Interviewer: One tyrosine stands out on this target, sitting on a strand beside a proline-rich loop, with arginines close by. The protein is a transcriptional regulator of the HxlR family from Pseudomonadota. Its sequence, possibly a single domain, is: MTRQSKQEITCPMDALLRLLMGPWTTYILWTLRQRGPLRFGVLKREVGGISSRMLTERLRTLEEAQVIFREYYPSIPPEVTYGLTRRGLELREVLDALDTLARRWNAEDTDGEVIARELSLAVTN

Designer: That is Tyr72, and the loop runs from Pro74 to Pro78. The arginines are Arg60 and Arg70, and a helical patch around Phe40 and Lys44 completes the site.

Interviewer: And the binder?

Designer: A 78-residue minibinder of three helices. The first lies on the loop, the second crosses Tyr72 and the arginines, and the third runs near Arg53. Every structure and every binding effect we discuss comes from computation; none has been measured in a laboratory. The starting sequence is: NKKKKLEKFYSMAMSKIMELYAKGGNYTPKEEEASRELAELINIMGYLLENMDDDDDDVDLDEELEARFEEALKILNA

The two are predicted to dock like this:
């Protein structure tokens, strides 16, 4: 008996990119890779510029994807930290490559003024 | 105002957690998850209370936190 086996074909790259889209998500992951597990307030300060609403939403999404965990400590007050799961740690190579490239481009831009601040071919002048 | 409301939720959440610690009873998996949710909400609300002078981007989070808090309490008070 022949089964019609139609997997919903989702490009694996598309699924991963949808998870990682947005500078906050990747930056949260990079921060957790560098610092290990962090409490909400510490994570918010380390990422910088992210709102509490956005951080809460991203952490929920990342936990649902099993990329981060939350660890609960029944102290007074109770403590919760967020860290990378084993699955989240597999992103290490991607995050390290991004860090390397970002450092290289930053060095080039600091030397060469390719970024259009004052020198510009810019839209208005 | 938003700070008074958040202080109330924080105090209620802490009171419930302390009640649960004192009982030390057997919890269903659903109750365990609700208590962990409550713990996370305490951490978030505590941060917000310490940093409330940052004006504008957390208003919707207060309403979201309220909904999450009410759901956790519904489970724990059942």
């Amino acid at each position: 008996m022949t089964r019609q086996s139609k997997q919903e074909i989702t490009c694996p790259m598309d699924a991963l990119l949808r998870l990682l889209m947005g500078p906050w998500t990747t930056y949260i992951l990079w921060t957790l890779r560098q610092r290990g597990p962090l409490r909400f307030g510490v994570l918010k300060r380390e990422v910088g510029g992210i709102s509490s609403r956005m951080l809460t939403e991203r952490l929920r999404t990342l936990e649902e994807a099993q990329v981060i965990f939350r660890e609960y400590y029944p102290s007074i007050p109770p403590e919760v930290t967020y860290g990378l799961t084993r699955r989240g740690l597999e992103l290490r190579e991607v995050l390290d490559a991004l860090d390397t490239l970002a450092r290289r481009w930053n060095a080039e831009d600091t030397d060469g003024e390719v970024i259009a601040r004052e020198l510009s071919l810019a839209v208005t002048n | 105002n938003k700070k008074k409301k958040l202080e109330k939720f924080y105090s209620m959440a802490m009171s419930k957690i302390m009640e649960l610690y004192a009982k030390g009873g057997n919890y269903t998996p659903k109750e365990e998850e609700a208590s962990r949710e409550l713990a996370e909400l305490i951490n978030i609300m505590g941060y917000l209370l310490e940093n409330m002078d940052d004006d504008d981007d957390d208003v919707d989070l207060d309403e979201e936190l309220e909904a999450r808090f009410e759901e956790a309490l519904k489970i724990l008070n059942a």

Interviewer: Imagine a version that differs from this working design only by D54E, D60E and E63D. How would its predicted affinity compare?

Designer: Asp60, on helix 3, packs on the target's Arg53; Asp54 and Glu63 hold no steady contact. Predicted affinity is comparable, so the working design stays. Glu60 loses its contact, but the binder's Asp62 takes up Arg53, while Tyr21 drops one hydrogen bond, to the backbone of target Pro74. All three replacements keep their negative charge, which may be why little changes.

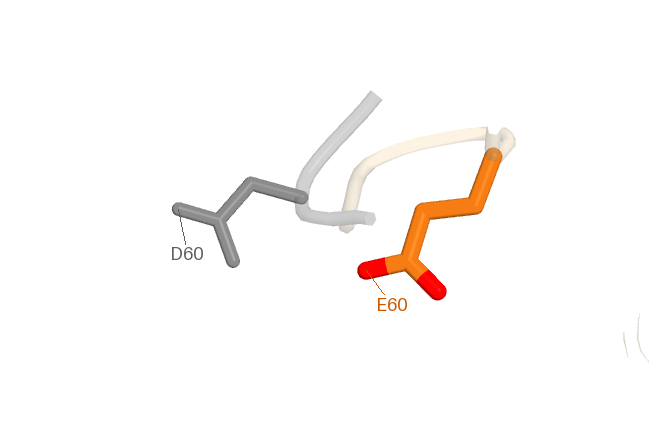
D60E, old side chain gray and new one orange, with the earlier binder laid onto the new pose; no target residue is close enough to be drawn. Dashes in these pictures mark polar contacts in a single prediction; only those that persist from model to model count as bonds in the text.

Interviewer: I'd like your view on S35Q with R36P. Is the pair expected to make the binder stick better?

Designer: Both sit on helix 2. Ser35 touches nothing steadily, and Arg36 packs on target Tyr72. Yes, binding is predicted to improve, and both replacements enter the working design. Gln35 now packs on Tyr72 and hydrogen-bonds to it, Pro36 keeps its packing there, and the binder's Ile17 reaches the same ring. Glu33 gives up its salt bridge with target Arg70. Gln35's longer polar side chain probably helps, though the pair isn't separated.

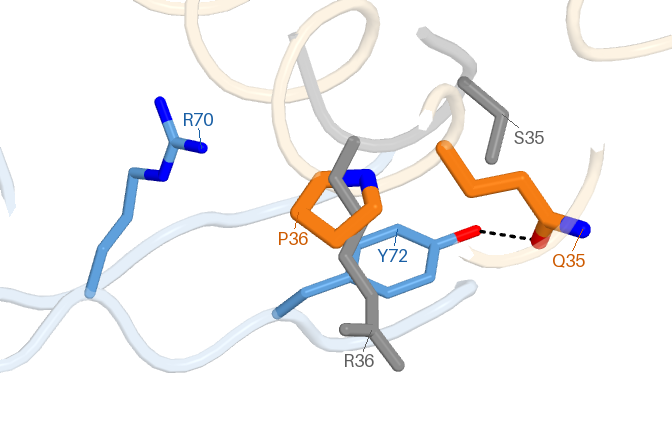
R36P and S35Q beside target residues Arg70 and Tyr72.

Interviewer: Were the binder to carry I17L and L48Q, how would it be expected to fare?

Designer: Ile17, on helix 1, packs on target Tyr72 and Pro78; Leu48, late in helix 2, only grazes Ser52. The variant is likely far worse than the working design, which stays. The model finds no binding pose it trusts, so there are no new contacts to read. Leucine is so like isoleucine that the size of the predicted drop remains unexplained.

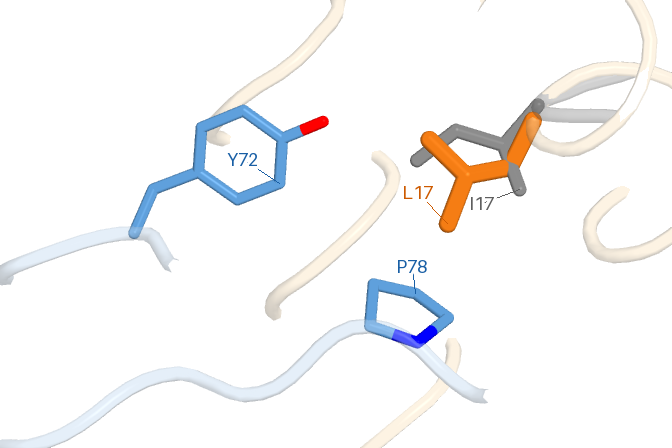
I17L, laid onto the earlier design's pose, with target residues Tyr72 and Pro78.

Interviewer: What's the likely effect of Y21A plus D57E?

Designer: Tyr21, on helix 1, packs on target Pro74, Ser75 and Ile76, and hydrogen-bonds to the backbone of the first two. Asp57, in the loop before helix 3, hydrogen-bonds to the backbone of Ser52. A loss in binding is predicted, so neither replacement is kept. Ala21 reaches nothing steadily, Glu57 only brushes Ser51 and Arg53, and Gln35 loses its hydrogen bond to Tyr72. Alanine is probably too small to replace the tyrosine, though D57E may contribute.

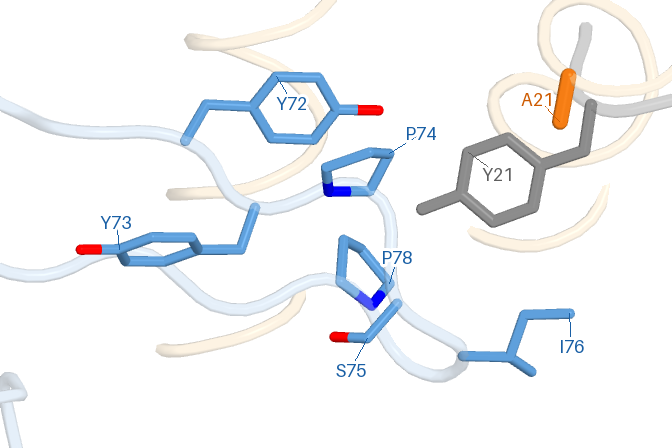
Y21A near target residues Tyr72, Tyr73, Pro74, Ser75, Ile76 and Pro78.

Interviewer: Suppose I'm deciding whether to order the variant with E37A and R68M. Is it predicted to be better or worse?

Designer: Glu37, on helix 2, forms salt bridges with target Arg60 and Arg70. Arg68, on helix 3, sits near those same arginines, like charge beside like charge. The prediction is much worse, and the working design stands. Ala37 hardly meets Arg70, Met68 packs on Arg60, and Leu61 loses Thr56, while Tyr21 gains a hydrogen bond to Tyr72. Losing the negative charge between two arginines is the likeliest cause, but the two replacements arrive together.

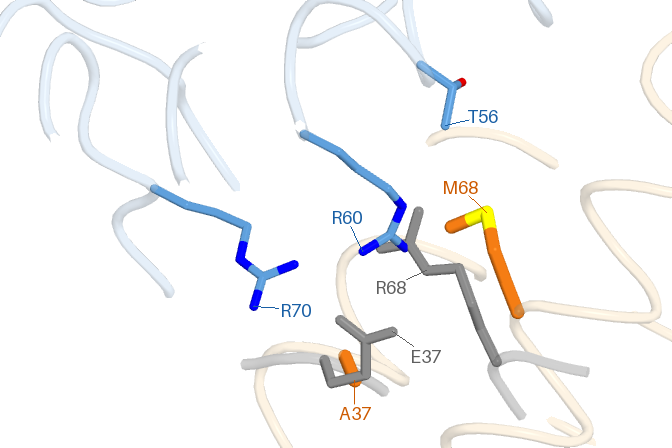
R68M and E37A with target residues Thr56, Arg60 and Arg70.

Interviewer: Does E37R with A39V leave the predicted affinity intact?

Designer: Glu37 bridges target Arg60 and Arg70, and Ala39, two residues along the same helix, packs on Tyr72 and Pro78. No: affinity is predicted to drop sharply, and the variant is set aside. No reliable pose emerges. Arginine at 37 would put positive charge where the target is already positive, a plausible reason, with valine's share unknown.

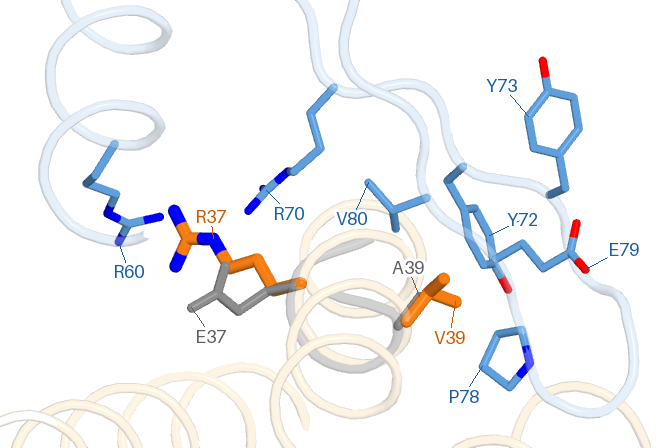
A39V and E37R, laid onto the earlier design's pose, with target residues Arg60, Arg70, Tyr72, Tyr73, Pro78, Glu79 and Val80.

Interviewer: Imagine the working design with only I17L and A39T changed. How does it compare in the predictions?

Designer: Both original residues pack on target Tyr72 and Pro78. Computed affinity is far lower, so the working design is unchanged. Leu17 keeps Pro78 but loses Tyr72. Thr39 holds both and adds Glu79 and Val80, yet Met14 leaves Pro77, and Tyr21 loses Ile76 and its hydrogen bond to Ser75. Threonine's extra bulk may be what costs helix 1 its contacts.

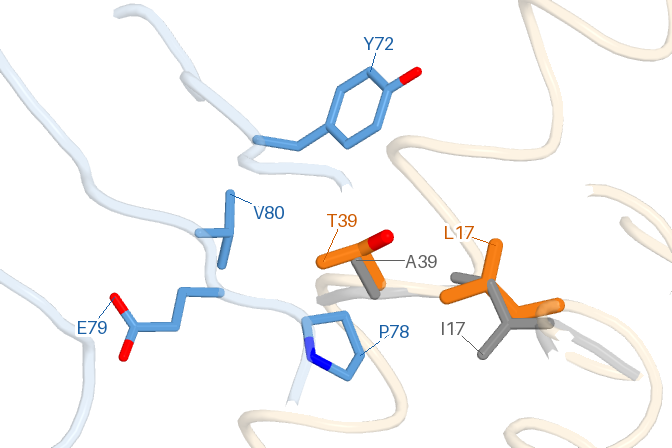
A39T and I17L with target residues Tyr72, Pro78, Glu79 and Val80.

Interviewer: Going through the panel, is I17L paired with D60E expected to help binding?

Designer: Ile17 packs on target Tyr72 and Pro78, and Asp60 barely meets Arg53. No, binding is expected to stay roughly where it was, and the working design is kept. Leu17 holds only Pro78, but Glu60 packs on Arg53 and forms a salt bridge with it, and Tyr21 gains a hydrogen bond to Tyr72. Those gains may offset the lost packing.

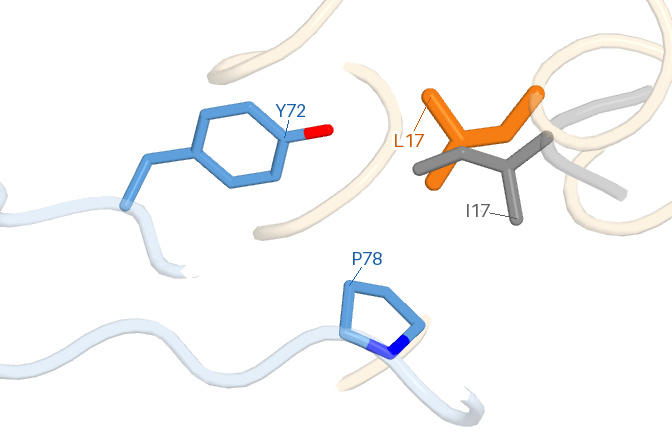
I17L with target residues Tyr72 and Pro78.

Interviewer: Were the binder to carry M14L and R68E, how would it be expected to fare?

Designer: Met14, on helix 1, packs on target Pro77; Arg68 sits by Arg60 and Arg70. It is likely worse than the working design, which stays. Leu14 still covers Pro77. Glu68 forms a salt bridge with Arg60, as does Glu40, and Asn43 packs on Val80, while Leu61 loses Thr56. On charge alone this looks favorable, so the contacts don't account for the predicted loss.

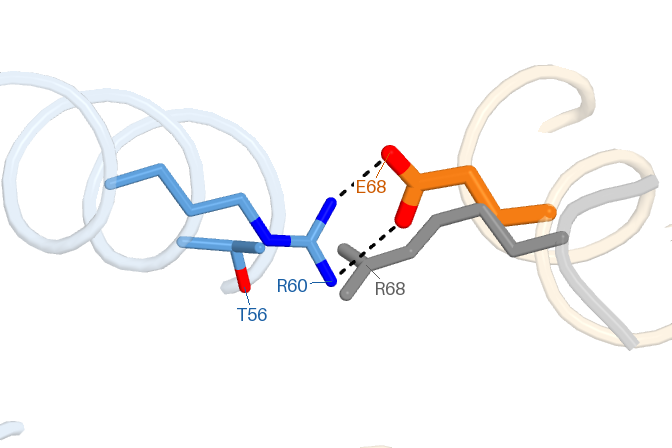
R68E, with the earlier binder laid onto the new pose, near target residues Thr56 and Arg60.

Interviewer: What's the likely effect of I17L together with Y47W?

Designer: Ile17 packs on target Tyr72 and Pro78. Tyr47, on helix 2, packs on Phe40, Gly41 and Lys44. A loss is predicted, and neither replacement is carried forward. Leu17 keeps only Pro78, and Trp47 keeps Gly41 and Lys44 but not Phe40. Tyr21 gains a hydrogen bond to Tyr72, and Asp60 packs on Arg53. Tryptophan may simply be too large here, though I17L could share the blame.

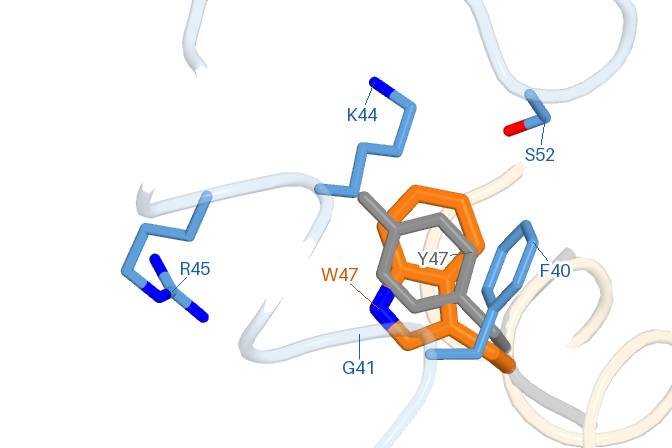
Y47W with target residues Phe40, Gly41, Lys44, Arg45 and Ser52.

Interviewer: If I were choosing whether to order Q35I, D55T and R68Q in one variant, is it predicted to do better or worse than the working design?

Designer: Gln35 packs on and hydrogen-bonds to target Tyr72, Asp55 in the loop has no steady contact, and Arg68 lies near Arg60 and Arg70. Worse, by prediction, so the working design holds. Ile35 still packs on Tyr72 but cannot hydrogen-bond through its side chain, a likely part of the cost. Gln68 hydrogen-bonds to Arg60 and Asn43 gains Val80, but Ile17 and Pro36 lose Tyr72, and Leu61 loses Thr56.

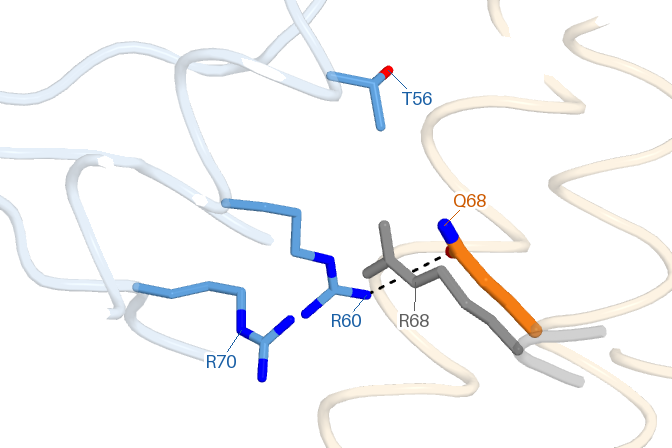
R68Q with target residues Thr56, Arg60 and Arg70.

Interviewer: Does N43H with L48A leave the predicted affinity intact?

Designer: Asn43, on helix 2, hydrogen-bonds to the backbone of target Pro78 and Val80 and packs on Glu79. Leu48 just grazes Ser52. No, a large drop is predicted, and the variant is dropped. The model offers no dependable pose. Histidine is bulkier than asparagine and may not fit, but L48A is not ruled out.

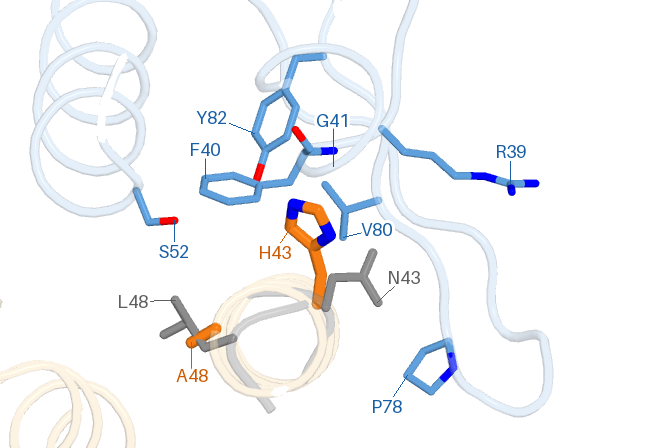
N43H and L48A, laid onto the earlier design's pose, with target residues Arg39, Phe40, Gly41, Ser52, Pro78, Val80 and Tyr82.

Interviewer: Imagine only Y10L, Y21L and D57Y set a variant apart. Where does its predicted affinity fall against the working design?

Designer: Tyr10 skims target Pro77, Tyr21 packs on the loop and hydrogen-bonds to its backbone, and Asp57 hydrogen-bonds to the backbone of Ser52. Much lower, according to the model, so the working design remains. No trustworthy pose comes out. Leucine at 21 is greasy but its side chain cannot make tyrosine's hydrogen bonds, which may matter; the three replacements can't be told apart.

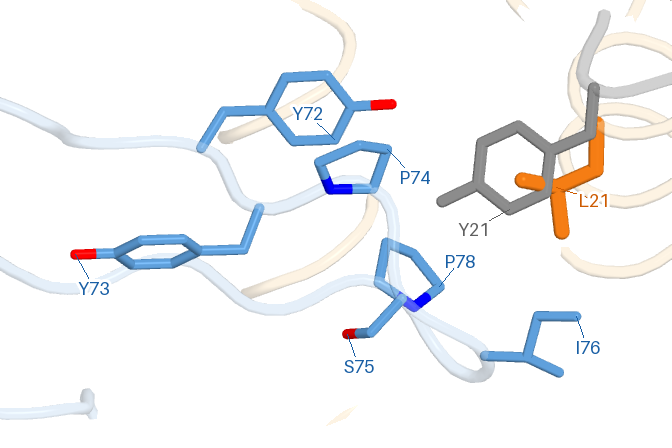
Y21L, laid onto the earlier design's pose, with target residues Tyr72, Tyr73, Pro74, Ser75, Ile76 and Pro78.

Interviewer: Next on the panel, are L48F and D60E expected to make it stick better?

Designer: Leu48 and Asp60 each have only a light touch, on target Ser52 and Arg53. No, binding is predicted to become far worse, and nothing is kept. Phe48 still only grazes Ser52, Glu60 forms a salt bridge with Arg53, and Ile17 loses Tyr72. Phenylalanine's bulk is a possible culprit, but these contacts don't explain so large a fall.

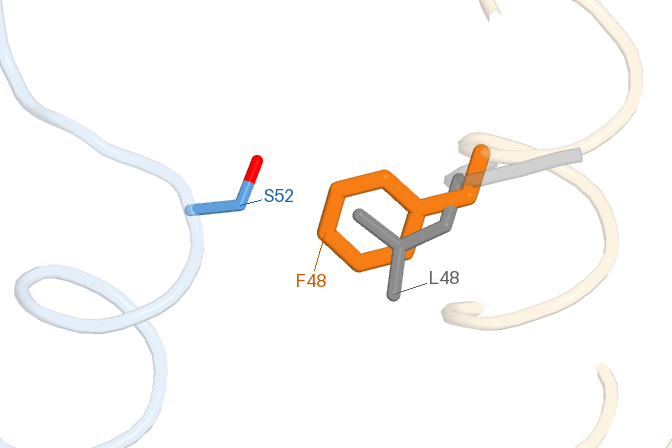
L48F beside target residue Ser52.

Interviewer: And how would it be expected to fare with E33M and L48Q?

Designer: Glu33, early in helix 2, has no steady contact in the working design, and Leu48 grazes target Ser52. It is likely worse, so the working design stays. Met33 touches nothing steadily, Gln48 gains a hydrogen bond to Ser52, and Glu40 is no longer close to the like-charged Glu63 of the target. On paper those shifts look helpful, so the contacts leave the predicted loss unexplained.

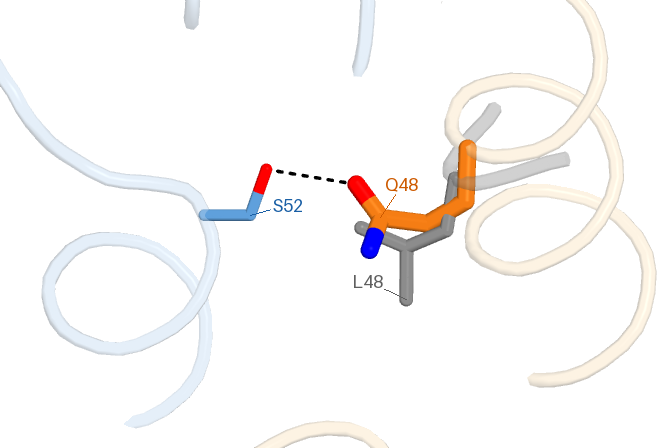
L48Q beside target residue Ser52.

Interviewer: What's the likely effect of A39Y, D57E and E64P?

Designer: Ala39 packs on target Tyr72 and Pro78, Asp57 hydrogen-bonds to the backbone of Ser52, and Glu64, on helix 3, brushes Thr56. A large loss is predicted, and the variant is rejected. No pose can be relied on. Tyrosine is far bulkier than alanine and may not fit at 39, though the other two replacements could also contribute.

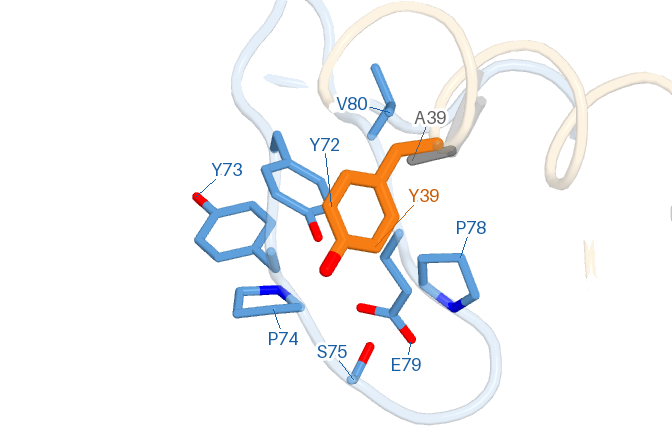
A39Y, laid onto the earlier design's pose, with target residues Tyr72, Tyr73, Pro74, Ser75, Pro78, Glu79 and Val80.

Interviewer: Would A39M, N43H and D57R be worth ordering: is the prediction better or worse?

Designer: Ala39 packs on target Tyr72 and Pro78, Asn43 hydrogen-bonds to the backbone of Pro78 and Val80, and Asp57 to that of Ser52. Far worse is the prediction, and the working design stands. Again the pose can't be trusted. Larger side chains at 39 and 43 may crowd the strand, but no single replacement can be blamed.

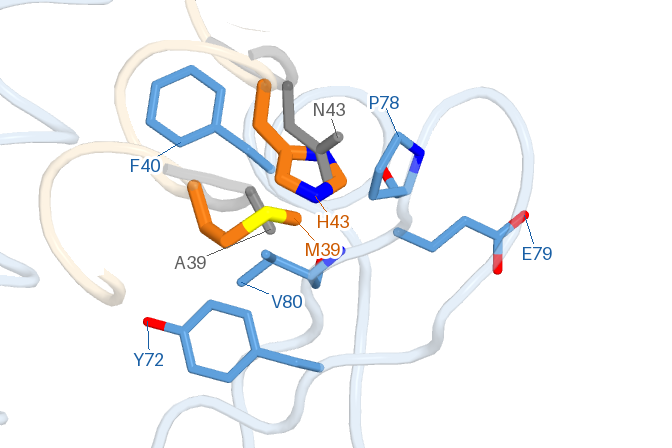
N43H and A39M with target residues Phe40, Tyr72, Pro78, Glu79 and Val80.

Interviewer: Does the predicted affinity survive Q35Y with D55Y?

Designer: Gln35 packs on and hydrogen-bonds to target Tyr72; Asp55 has no steady contact. No, affinity is predicted to drop, so Gln35 and Asp55 remain. Tyr35 makes only faint contact with Tyr72, Tyr73 and Pro74, and Tyr55 touches nothing steadily. Ile17 loses Tyr72 and Leu61 loses Thr56, while Asn43 gains Val80. The larger ring probably sits less well than glutamine.

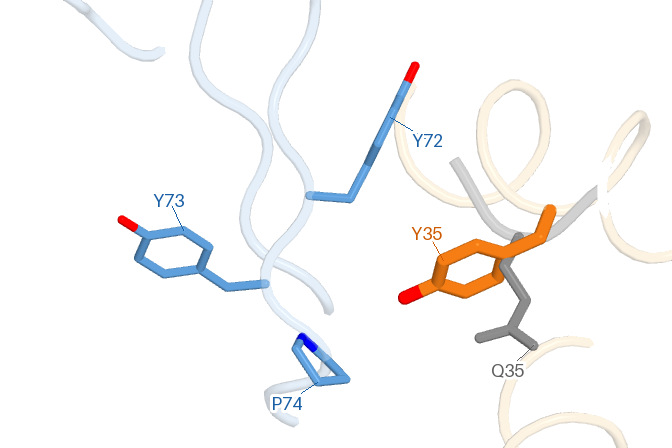
Q35Y with target residues Tyr72, Tyr73 and Pro74.

Interviewer: Imagine the working design with D54E, D60E and E64M. How would its predicted affinity compare?

Designer: Asp54 has no steady contact, Asp60 barely meets target Arg53, and Glu64 brushes Thr56. The variant is predicted to bind more tightly, and all three replacements are carried forward. Met64 packs on Thr56 and Glu57, Glu60 forms a salt bridge with Arg53, and Glu54 still touches nothing steadily. Methionine's greasy side chain probably adds useful packing, but no variant isolates it.

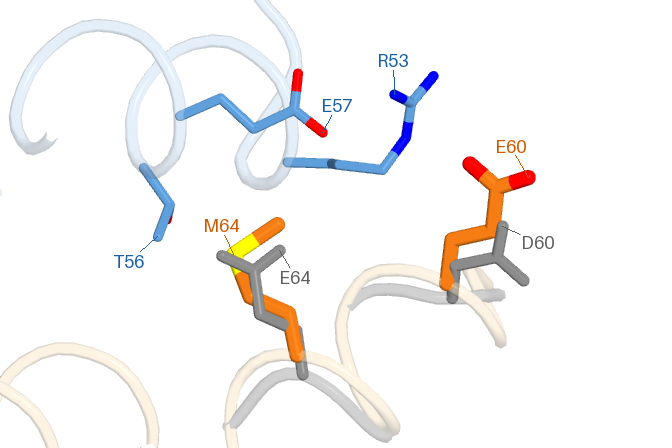
E64M and D60E with target residues Arg53, Thr56 and Glu57.

Interviewer: So which design is best overall?

Designer: This last one, predicted to bind far more strongly than the start. Its sequence is: NKKKKLEKFYSMAMSKIMELYAKGGNYTPKEEEAQPELAELINIMGYLLENMDEDDDDVELDEMLEARFEEALKILNA

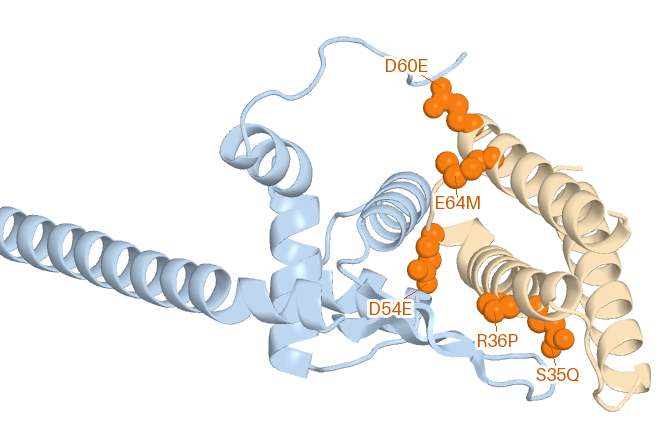
The whole final complex, target pale blue and binder pale orange, with side chains that differ from the start shown as orange spheres.

Interviewer: What does this target want from a binder?

Designer: The predictions favor a snug second helix. Position 35 wants a polar side chain that can both pack on and hydrogen-bond to target Tyr72: glutamine, rather than isoleucine or tyrosine. Position 37 wants negative charge for Arg60 and Arg70; alanine and arginine both go with large predicted losses. Position 39 should stay small, since valine, threonine, methionine and tyrosine all accompany steep drops. Keep asparagine at 43 for the strand's backbone, and tyrosine at 47 for the Phe40 patch.

On helix 1, keep Tyr21 for the proline-rich loop. Ile17 is less clear-cut, as leucine is tolerated in one pairing. On helix 3, an acid at 60 suits Arg53, and methionine at 64 looks better than glutamate.

Two cautions. Leu48 and Arg68 make poor-looking contacts, yet every variant that replaces either is predicted to be worse, so a weak contact is no license to change a residue. And the replacements arrive in company, so these are leanings, not proofs.